# Antibody Fv edits against a short-chain dehydrogenase

## The starting design

The target is a short-chain dehydrogenase from Actinomycetes, possibly a single domain of it. All structures and binding effects described here are computed, not measured.

Target sequence: MPVVMIGSAPTNLTDTVLAQLRDAGWDVAPDESGPVDAVVVDAGLAEGTVNDTAVAELLAGARRWPFHSGDAGGGAIVVVGSRDQLGSGKRAEAAAVAGALASVVRSLALELAPAQVRVNLVAPFDPSVEDVRSLLPTPVAVEDVAATVAFLADPRSSYITGQILFCCGGASLLSSLSV

Starting Fv: VH: EVQLQQSGAELVKPGASVKLSCTASGFTITQYRMHWVKQRPEQGLEWIGRIIPGEGSTKYDPKFQGKATITADTSSNTAYLQLSSLTSEDTAVYYCARGEVLDYWGQGTTLTVSS VL: DIVLTQSQKFMSTSVGDRVSVTCKASQNIRRDVAWYQQKPGQSPKALIYSAKYRFSGVPDRFTGSGSGTDFTLTISNVQSEDLAEYFCQQDRSELRTFGGGTKLEIK

A model of the two together, with the target as the first chain:
Amino acid sequence: MPVVMIGSAPTNLTDTVLAQLRDAGWDVAPDESGPVDAVVVDAGLAEGTVNDTAVAELLAGARRWPFHSGDAGGGAIVVVGSRDQLGSGKRAEAAAVAGALASVVRSLALELAPAQVRVNLVAPFDPSVEDVRSLLPTPVAVEDVAATVAFLADPRSSYITGQILFCCGGASLLSSLSV
Amino acid sequence: EVQLQQSGAELVKPGASVKLSCTASGFTITQYRMHWVKQRPEQGLEWIGRIIPGEGSTKYDPKFQGKATITADTSSNTAYLQLSSLTSEDTAVYYCARGEVLDYWGQGTTLTVSS
Amino acid sequence: DIVLTQSQKFMSTSVGDRVSVTCKASQNIRRDVAWYQQKPGQSPKALIYSAKYRFSGVPDRFTGSGSGTDFTLTISNVQSEDLAEYFCQQDRSELRTFGGGTKLEIK
């Protein structure tokens, strides 16, 4: 049975990811003592907060987490960042952290590829931003973001690494136009 | 070393309120969900609810909705359980526990509600 | 509510024996069961998560098994310090529930 751990402070999003992965047959690890197949990290940036330690914690964790080794080795790291990495006229500090996380994800993907550990980022939009709209007609739900996180944790995404996936209903296209 | 240190025993009158505390050492409570559990000798263990301390989000068993209020103070690394409108049925040992899978438990706080 | 039933409230055994504590769920909870040990006068201590995985520091004579609705905690080579009450707990639901407990006596 595949095993997931949360590599960051718990959030409502990480709860939702765990529920979806349990429904898909995953088990949840309570600590770092045994091998894991995936680690989910929520930096909390989707809520518009500035998390000054997120980069350091991700780097330290990614080099410590107990992924499988040897010929059966590998796993996945999925980081939840923010669309603010594309720029924000009102949230420059949060945007800086989001951009740093995206860059670190690419660097870790390069570093961990020989161990067959994939590293990807999901970037939802920040619901606190006024006038941000999605192209899709329904509002994004935490379940939509969690499903994308679960997909990148799942071995069915096994050839995807170093990627930034915006899970925002197209809102990232509208943000680019508001520069 | 991971520890959860709970406040001392309480003897209170029916109708009063009480606030029990659970202080963490060896970890920061924002890193885990914090739970409260009630134990009575013939009723066993009953989950009361949990808090996500960083967000402040709570969930409760419906049996404790309106009876229990769970809060956290991240600056003191402490979770709290407030019980209101106390009755003799609230006489129990109350535990705090951390995490998705409740890997560490506090020592328990005995609450006695007696006239 | 998901009800967990531990049909035996008391069990008696001897040092060196093998004993099994059972837990039955009122509905399919897959593998979302944990086991806890509570020694007299102490708080519960975690033994098993996800039906079969031991927490760090738990002796390998404690093993968990089962899925769906029927779960078992097995203690092989029982030791005198295993005198305790044993509870199952489900986390399939956000509303956690516990079994009624099984008290193990060591002769």
């Amino acid at each position: 049975m595949p095993v997931v751990m949360i590599g960051s402070a718990p959030t409502n999003l990480t709860d939702t990811v765990l529920a979806q992965l349990r429904d898909a047959g995953w088990d949840v690890a309570p600590d770092e003592s045994g091998p894991v197949d995936a680690v989910v990290v929520d930096a909390g940036l989707a809520e518009g907060t500035v998390n000054d330690t997120a980069v350091a914690e991700l780097l330290a964790g990614a080099r410590r987490w107990p992924f499988h080794s040897g010929d059966a080795g590998g796993g996945a790291i999925v980081v939840v960042g923010s669309r603010d990495q594309l720029g924000s006229g009102k949230r420059a500090e949060a945007a800086a952290v989001a951009g740093a996380l995206a860059s670190v994800v690419r660097s870790l993907a390069l570093e961990l590829a020989p161990a067959q550990v994939r590293v990807n980022l999901v970037a939802p939009f920040d619901p606190s931003v006024e006038d941000v709209r999605s192209l899709l007609p329904t509002p994004v739900a935490v379940e939509d973001v969690a499903a994308t996180v679960a997909f990148l944790a799942d071995p069915r995404s096994s050839y995807i690494t170093g990627q930034i996936l915006f899970c925002c209903g197209g809102a990232s296209l509208l943000s680019s136009l508001s520069v | 070393e991971v520890q959860l240190q709970q406040s001392g025993a309480e003897l209170v009158k029916p109708g009063a309120s009480v606030k029990l505390s659970c202080t963490a050492s060896g970890f920061t409570i924002t890193q885990y969900r914090m739970h409260w559990v009630k134990q009575r000798p013939e009723q066993g263990l009953e989950w009361i609810g949990r808090i996500i301390p960083g967000e402040g989000s709570t969930k409760y068993d419906p049996k404790f909705q309106g009876k229990a209020t769970i809060t956290a103070d991240t600056s003191s690394n402490t979770a709290y359980l407030q019980l209101s409108s106390l009755t003799s049925e609230d006489t129990a040992v109350y535990y705090c526990a951390r995490g998705e899978v409740l890997d560490y438990w506090g020592q328990g706080t005995t609450l006695t509600v007696s006239s | 509510d998901i009800v967990l039933t531990q049909s035996q409230k008391f069990m008696s055994t001897s040092v060196g024996d093998r004993v099994s504590v059972t837990c039955k769920a009122s509905q399919n909870i897959r593998r979302d069961v944990a086991w806890y040990q509570q020694k007299p006068g102490q708080s519960p201590k975690a033994l098993i998560y996800s039906a079969k995985y031991r927490f760090s520091g738990v002796p390998d004579r404690f093993t968990g098994s089962g899925s769906g609705t029927d779960f078992t905690l097995t203690i092989s080579n029982v030791q005198s310090e295993d005198l305790a009450e044993y509870f199952c707990q489900q986390d399939r639901s956000e509303l956690r529930t516990f079994g009624g407990g099984t008290k193990l006596e060591i002769k």

Residues are numbered sequentially along each chain, not by an antibody scheme.

The Fv sits over the target helix bearing D15, L18, R22 and D23 and the loops on either side. Heavy-chain R33 and R50 form salt bridges with target D15, while heavy-chain E100 and light-chain D91 pair with target R22. Light-chain R92 and R31 pair with target D23 and D27, respectively. Each step is compared with the reference, the best design up to that point.

## Contacts across both chains

Step 1 changes the binder by heavy-chain E55L and light-chain Y49Q. What follows for predicted binding is a large impairment. The variant cannot be placed reliably on the target. Leucine cannot reproduce the side-chain hydrogen bonding of E55 to target N12, and glutamine lacks the ring that Y49 lays against target P30. Either loss could be responsible.

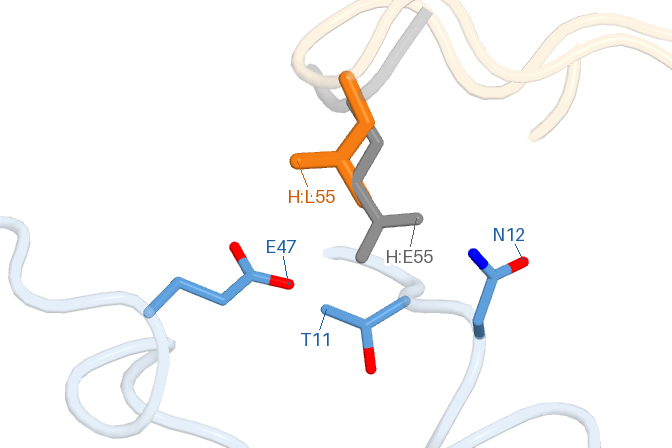
Heavy-chain E55L on the reference pose near target T11, N12 and E47, with the old side chain gray, the new one orange and target residues blue. These views use one predicted model apiece and draw its polar contacts as dashes; the text follows the consensus of the predictions, so the two can differ.

Swapped into the reference in step 2, heavy-chain R33Y and light-chain D91N greatly impair predicted binding. No dependable pose emerges. The edits remove the charges that pair with target D15 and R22, and this step cannot separate their effects.

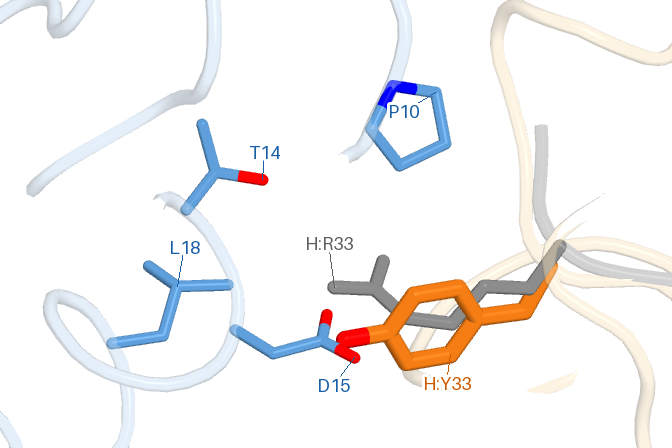
Heavy-chain R33Y on the reference pose near target P10, T14, D15 and L18.

In step 3, the complex bearing heavy-chain Q31E and light-chain R30A is predicted to be far looser than the reference. Its arrangement is uncertain. Q31 only grazes target A9 and P10, whereas R30 lies against target D23 and hydrogen-bonds to its backbone. Losing that bond may matter, as may adding an acid near an acidic target surface.

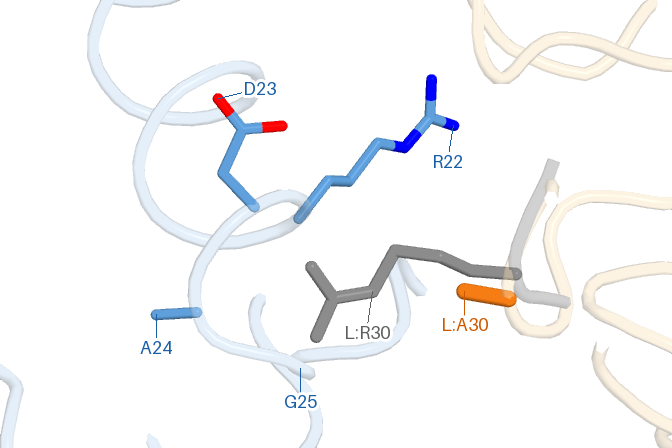
Light-chain R30A near target R22, D23, A24 and G25.

## CDR-H3 and the surroundings of target R22

With heavy-chain E100Y in step 4, predicted binding improves greatly. The glutamate pairs with target R22 and touches L18, but also sits near the like charge of D15. Tyrosine rests against target L18, R22 and V28, and light-chain D32 now contacts R22. Filling this partly nonpolar patch and relieving repulsion probably outweigh the lost salt bridge and a lost hydrogen bond from light-chain Y53 to target D27. This design becomes the reference.

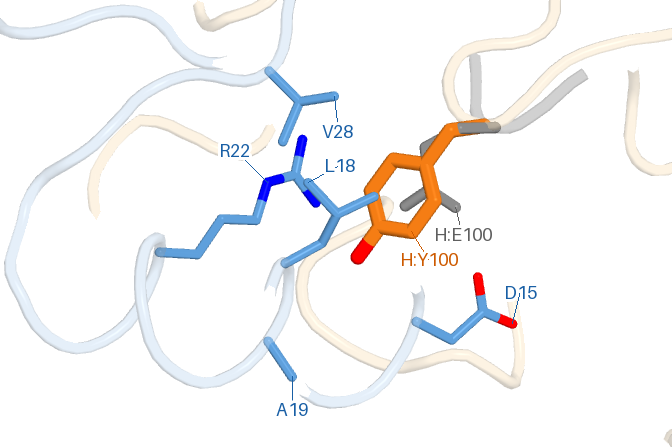
Heavy-chain E100Y near target D15, L18, A19, R22 and V28.

Relative to this reference, heavy-chain Y100I and light-chain R92Q in step 5 make the modelled interaction much weaker. Isoleucine keeps target L18 and V28 but loses R22, and glutamine gives up the salt bridge to target D23. The hydrogen bond from light-chain Y53 to target D27 returns, evidently without compensating.

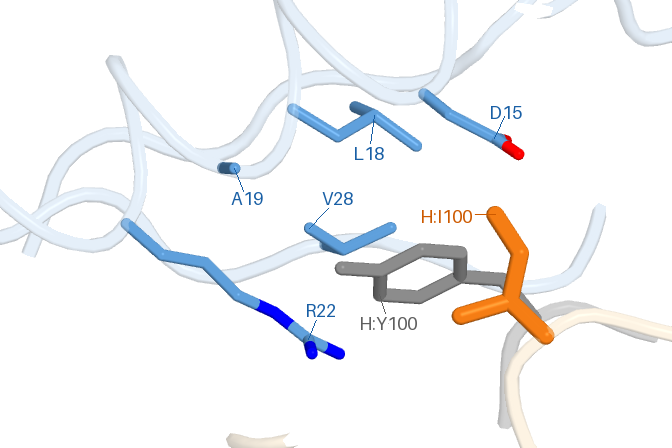
Heavy-chain Y100I near target D15, L18, A19, R22 and V28.

When step 6 makes heavy-chain R50D and light-chain R92N, predicted recognition continues essentially unaltered. Salt bridges to target D15 and D23 disappear, while light-chain R30 gains contact with target R22 and light-chain Y53 bonds to target D27. Neither bridge appears essential, which points to Y100I as the likelier cause in step 5. The edits are not kept.

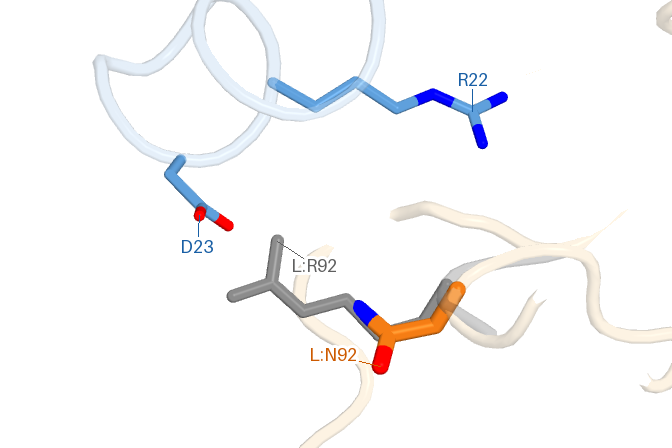
Light-chain R92N near target R22 and D23.

Step 7 changes the binder by light-chain D91N alone. The predicted consequence is a large impairment, with no reliable pose. Asparagine is similar in size to aspartate but neutral, so the salt bridge to target R22 appears important. This edit could by itself account for step 2.

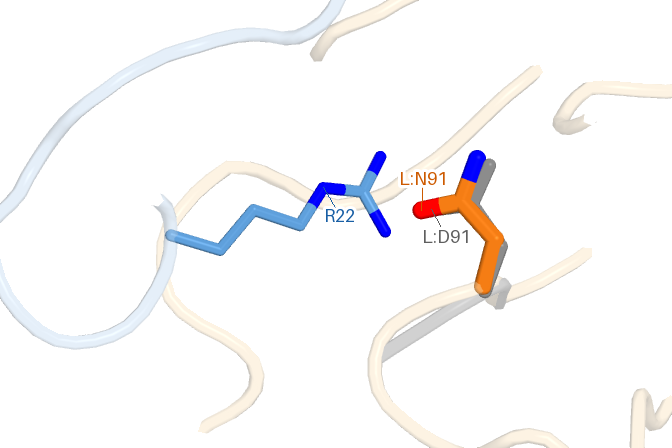
Light-chain D91N on the reference pose beside target R22.

Introduced in step 8, heavy-chain Y100L and light-chain R30G sharply impair predicted binding. Like isoleucine, leucine reaches target L18 and V28 but misses R22. Glycine loses the hydrogen bonds from R30 to the backbone of target R22 and D23. Light-chain Y53 and F55 also lose their contacts with target D27 and P30, so the damage extends beyond the edited sites.

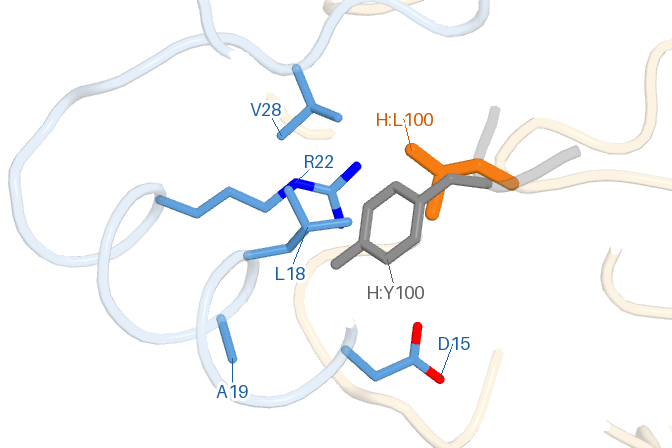
Heavy-chain Y100L near target D15, L18, A19, R22 and V28.

## The flanking loops and light-chain position 91

In step 9, the complex bearing heavy-chain T30M and I52R is predicted to be much looser than the reference. No trustworthy pose is found. T30 only skims target A9 and P10, while I52 fits against target P10 and T11. A long, charged arginine may suit that spot poorly, though the methionine could also contribute.

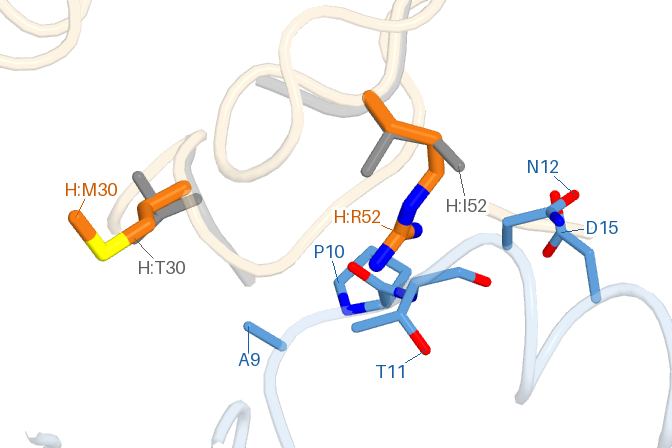
Heavy-chain I52R and T30M on the reference pose near target A9, P10, T11, N12 and D15.

With light-chain Y53R and D91N in step 10, predicted binding worsens. N91 retains a hydrogen bond from its backbone to target R22 but loses the salt bridge. R53 keeps the tyrosine's contact with target D27, adds a salt bridge to it and hydrogen-bonds to the backbone of target M1. The decline is milder than with D91N alone, suggesting partial compensation by R53. Neither edit is kept.

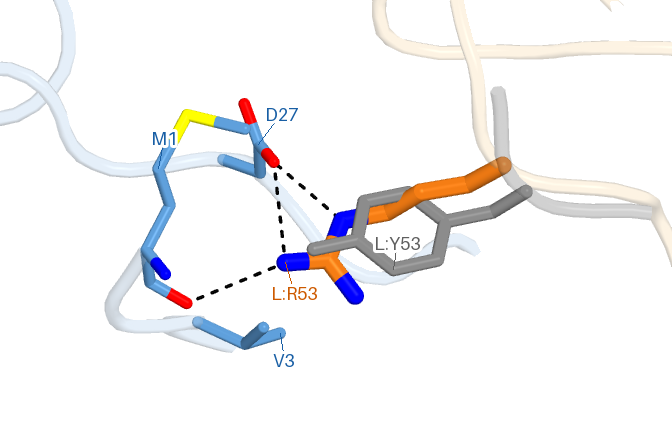
Light-chain Y53R near target M1, V3 and D27.

Relative to the reference, heavy-chain T30I in step 11 makes the modelled interaction neither stronger nor weaker. Both side chains only brush target A9 and P10, so the position seems peripheral. Light-chain R30 loses its bond to the backbone of target R22 at no evident cost. The reference stands.

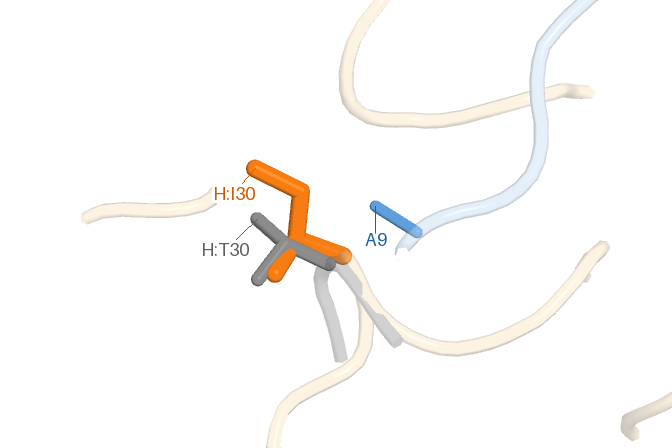
Heavy-chain T30I beside target A9.

When step 12 makes light-chain D91P, predicted recognition deteriorates severely. The binder has no well-defined placement. Proline removes the charge facing target R22, as asparagine does, and may also distort CDR-L3.

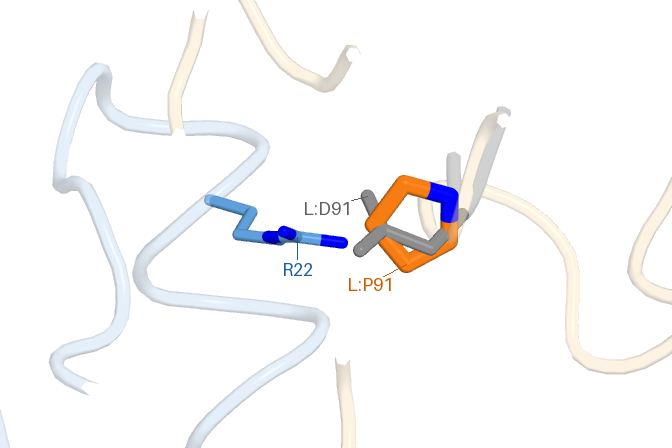
Light-chain D91P on the reference pose beside target R22.

Step 13 changes the binder by light-chain R30K and Y53R. What follows for predicted binding is enhancement. Lysine makes less contact than arginine but preserves the hydrogen bond to the backbone of target D23. R53 again engages target M1 and D27, and light-chain D32 no longer sits close to the like charge of D27. Together with step 10, this suggests that R53 drives the gain, although neither edit is tested alone. Both pass into the new reference.

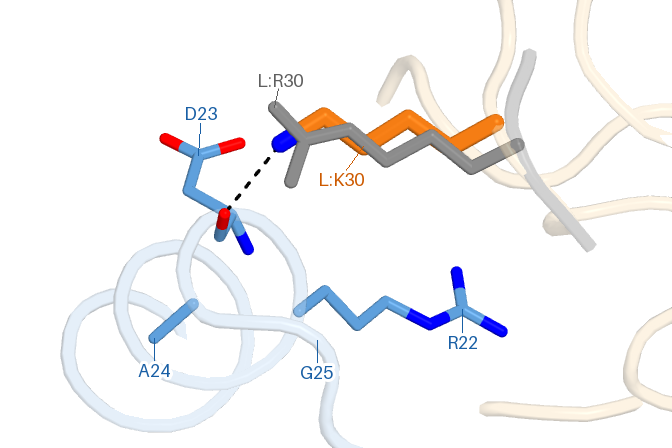
Light-chain R30K near target R22, D23, A24 and G25.

Swapped into this reference in step 14, heavy-chain E55S and light-chain R53Y strongly impair predicted binding. The pose shifts. The short serine loses the contact with target T11 and the hydrogen bond to the backbone of N12. The restored tyrosine loses target M1 and scarcely reaches D27. Since earlier references tolerate Y53, the loss of E55 probably contributes, consistent with step 1.

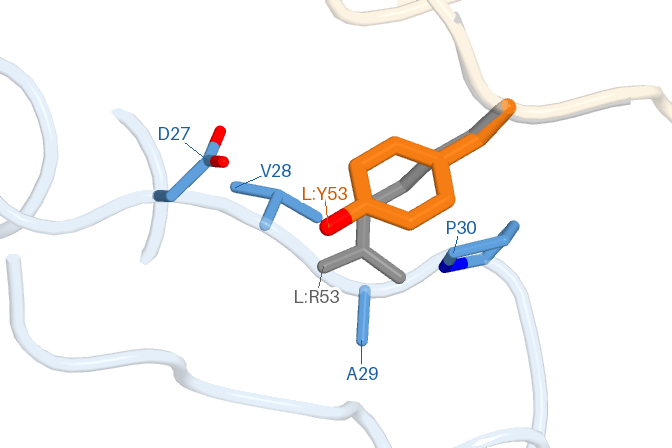
Light-chain R53Y near target D27, V28, A29 and P30, with the old binder laid onto the new pose.

## The heavy-chain loops

In step 15, the complex bearing heavy-chain G54K is predicted to be about as tight as the reference. Glycine makes no persistent contact, and lysine reaches target A9. That small contact seems to add little, and the edit is not adopted here.

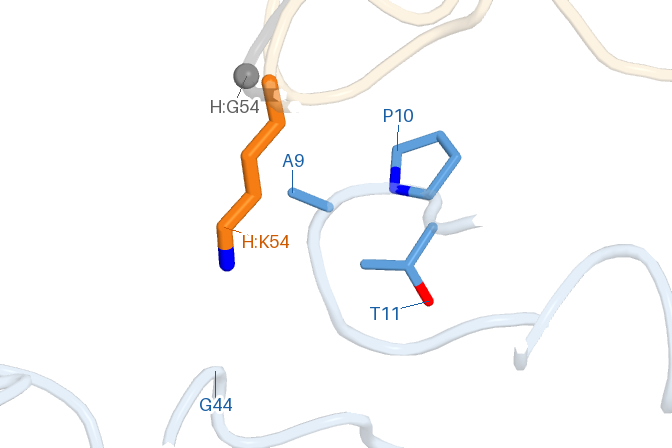
Heavy-chain G54K near target A9, P10, T11 and G44.

With heavy-chain Y100A in step 16, predicted binding worsens greatly. The pose becomes unreliable. A methyl group cannot span target L18, R22 and V28, which supports the inference that the tyrosine ring anchors the interface.

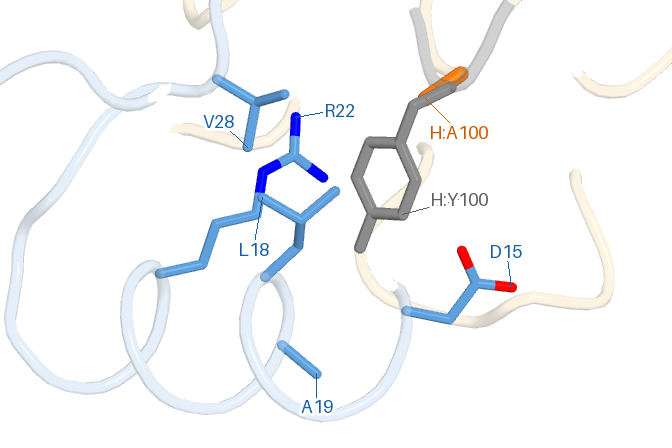
Heavy-chain Y100A on the reference pose near target D15, L18, A19, R22 and V28.

Relative to the reference, heavy-chain R33Y and G54K in step 17 make the modelled interaction stronger. Tyrosine trades the salt bridge to target D15 for a hydrogen bond and lies against both D15 and P10. K54 again touches target A9, and heavy-chain Q31 and I52 gain contacts with target A9 and D15, respectively. Because G54K alone is neutral, the gain probably comes from Y33, by itself or together with K54. Both edits are kept.

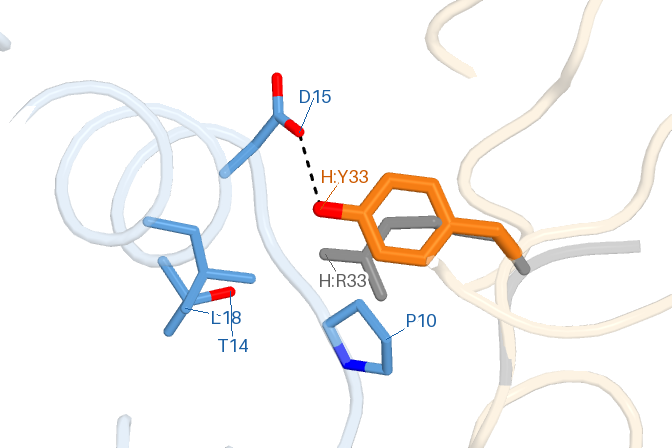
Heavy-chain R33Y near target P10, T14, D15 and L18.

## The resulting complex

The best design is that of step 17, carrying heavy-chain R33Y, G54K and E100Y and light-chain R30K and Y53R. It is predicted to bind far better than the starting Fv, and its interface is modelled with confidence.

Final Fv: VH: EVQLQQSGAELVKPGASVKLSCTASGFTITQYYMHWVKQRPEQGLEWIGRIIPKEGSTKYDPKFQGKATITADTSSNTAYLQLSSLTSEDTAVYYCARGYVLDYWGQGTTLTVSS VL: DIVLTQSQKFMSTSVGDRVSVTCKASQNIKRDVAWYQQKPGQSPKALIYSAKRRFSGVPDRFTGSGSGTDFTLTISNVQSEDLAEYFCQQDRSELRTFGGGTKLEIK

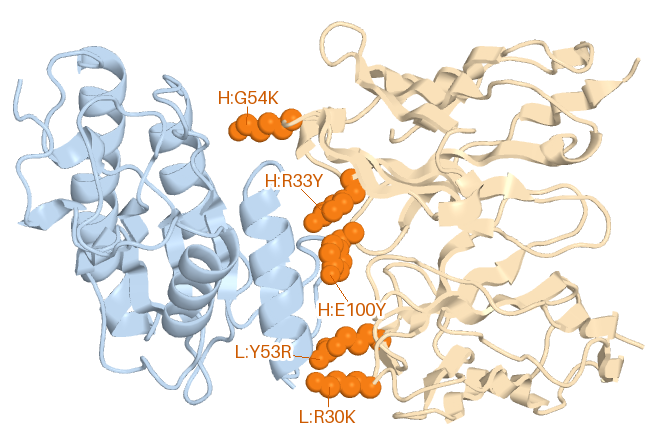
The whole final complex, with the target pale blue, the binder pale orange and side chains that differ from the start as orange spheres.

## What the target asks of a binder

The predictions most clearly favor two features around target R22: a tyrosine at heavy-chain 100 that also covers target L18 and V28, and an aspartate at light-chain 91. Smaller aliphatic residues at the first position, and asparagine or proline at the second, occur only in designs predicted to bind worse.

Evidence from paired edits favors arginine at light-chain 53 for target D27 and M1, and lysine or arginine at light-chain 30 for the backbone of target D23. On the heavy chain, it favors tyrosine at 33 against target P10 and D15, isoleucine at 52 against P10 and T11, and glutamate at 55 for N12. Heavy-chain 30, 50 and 54 and light-chain 92 appear more tolerant.

The predictions argue against neutralizing light-chain D91, shortening the side chains at light-chain 30 or heavy-chain 55, and valuing every salt bridge equally. Beside target D15, tyrosines with broad contact are favored over the charged residues they replace.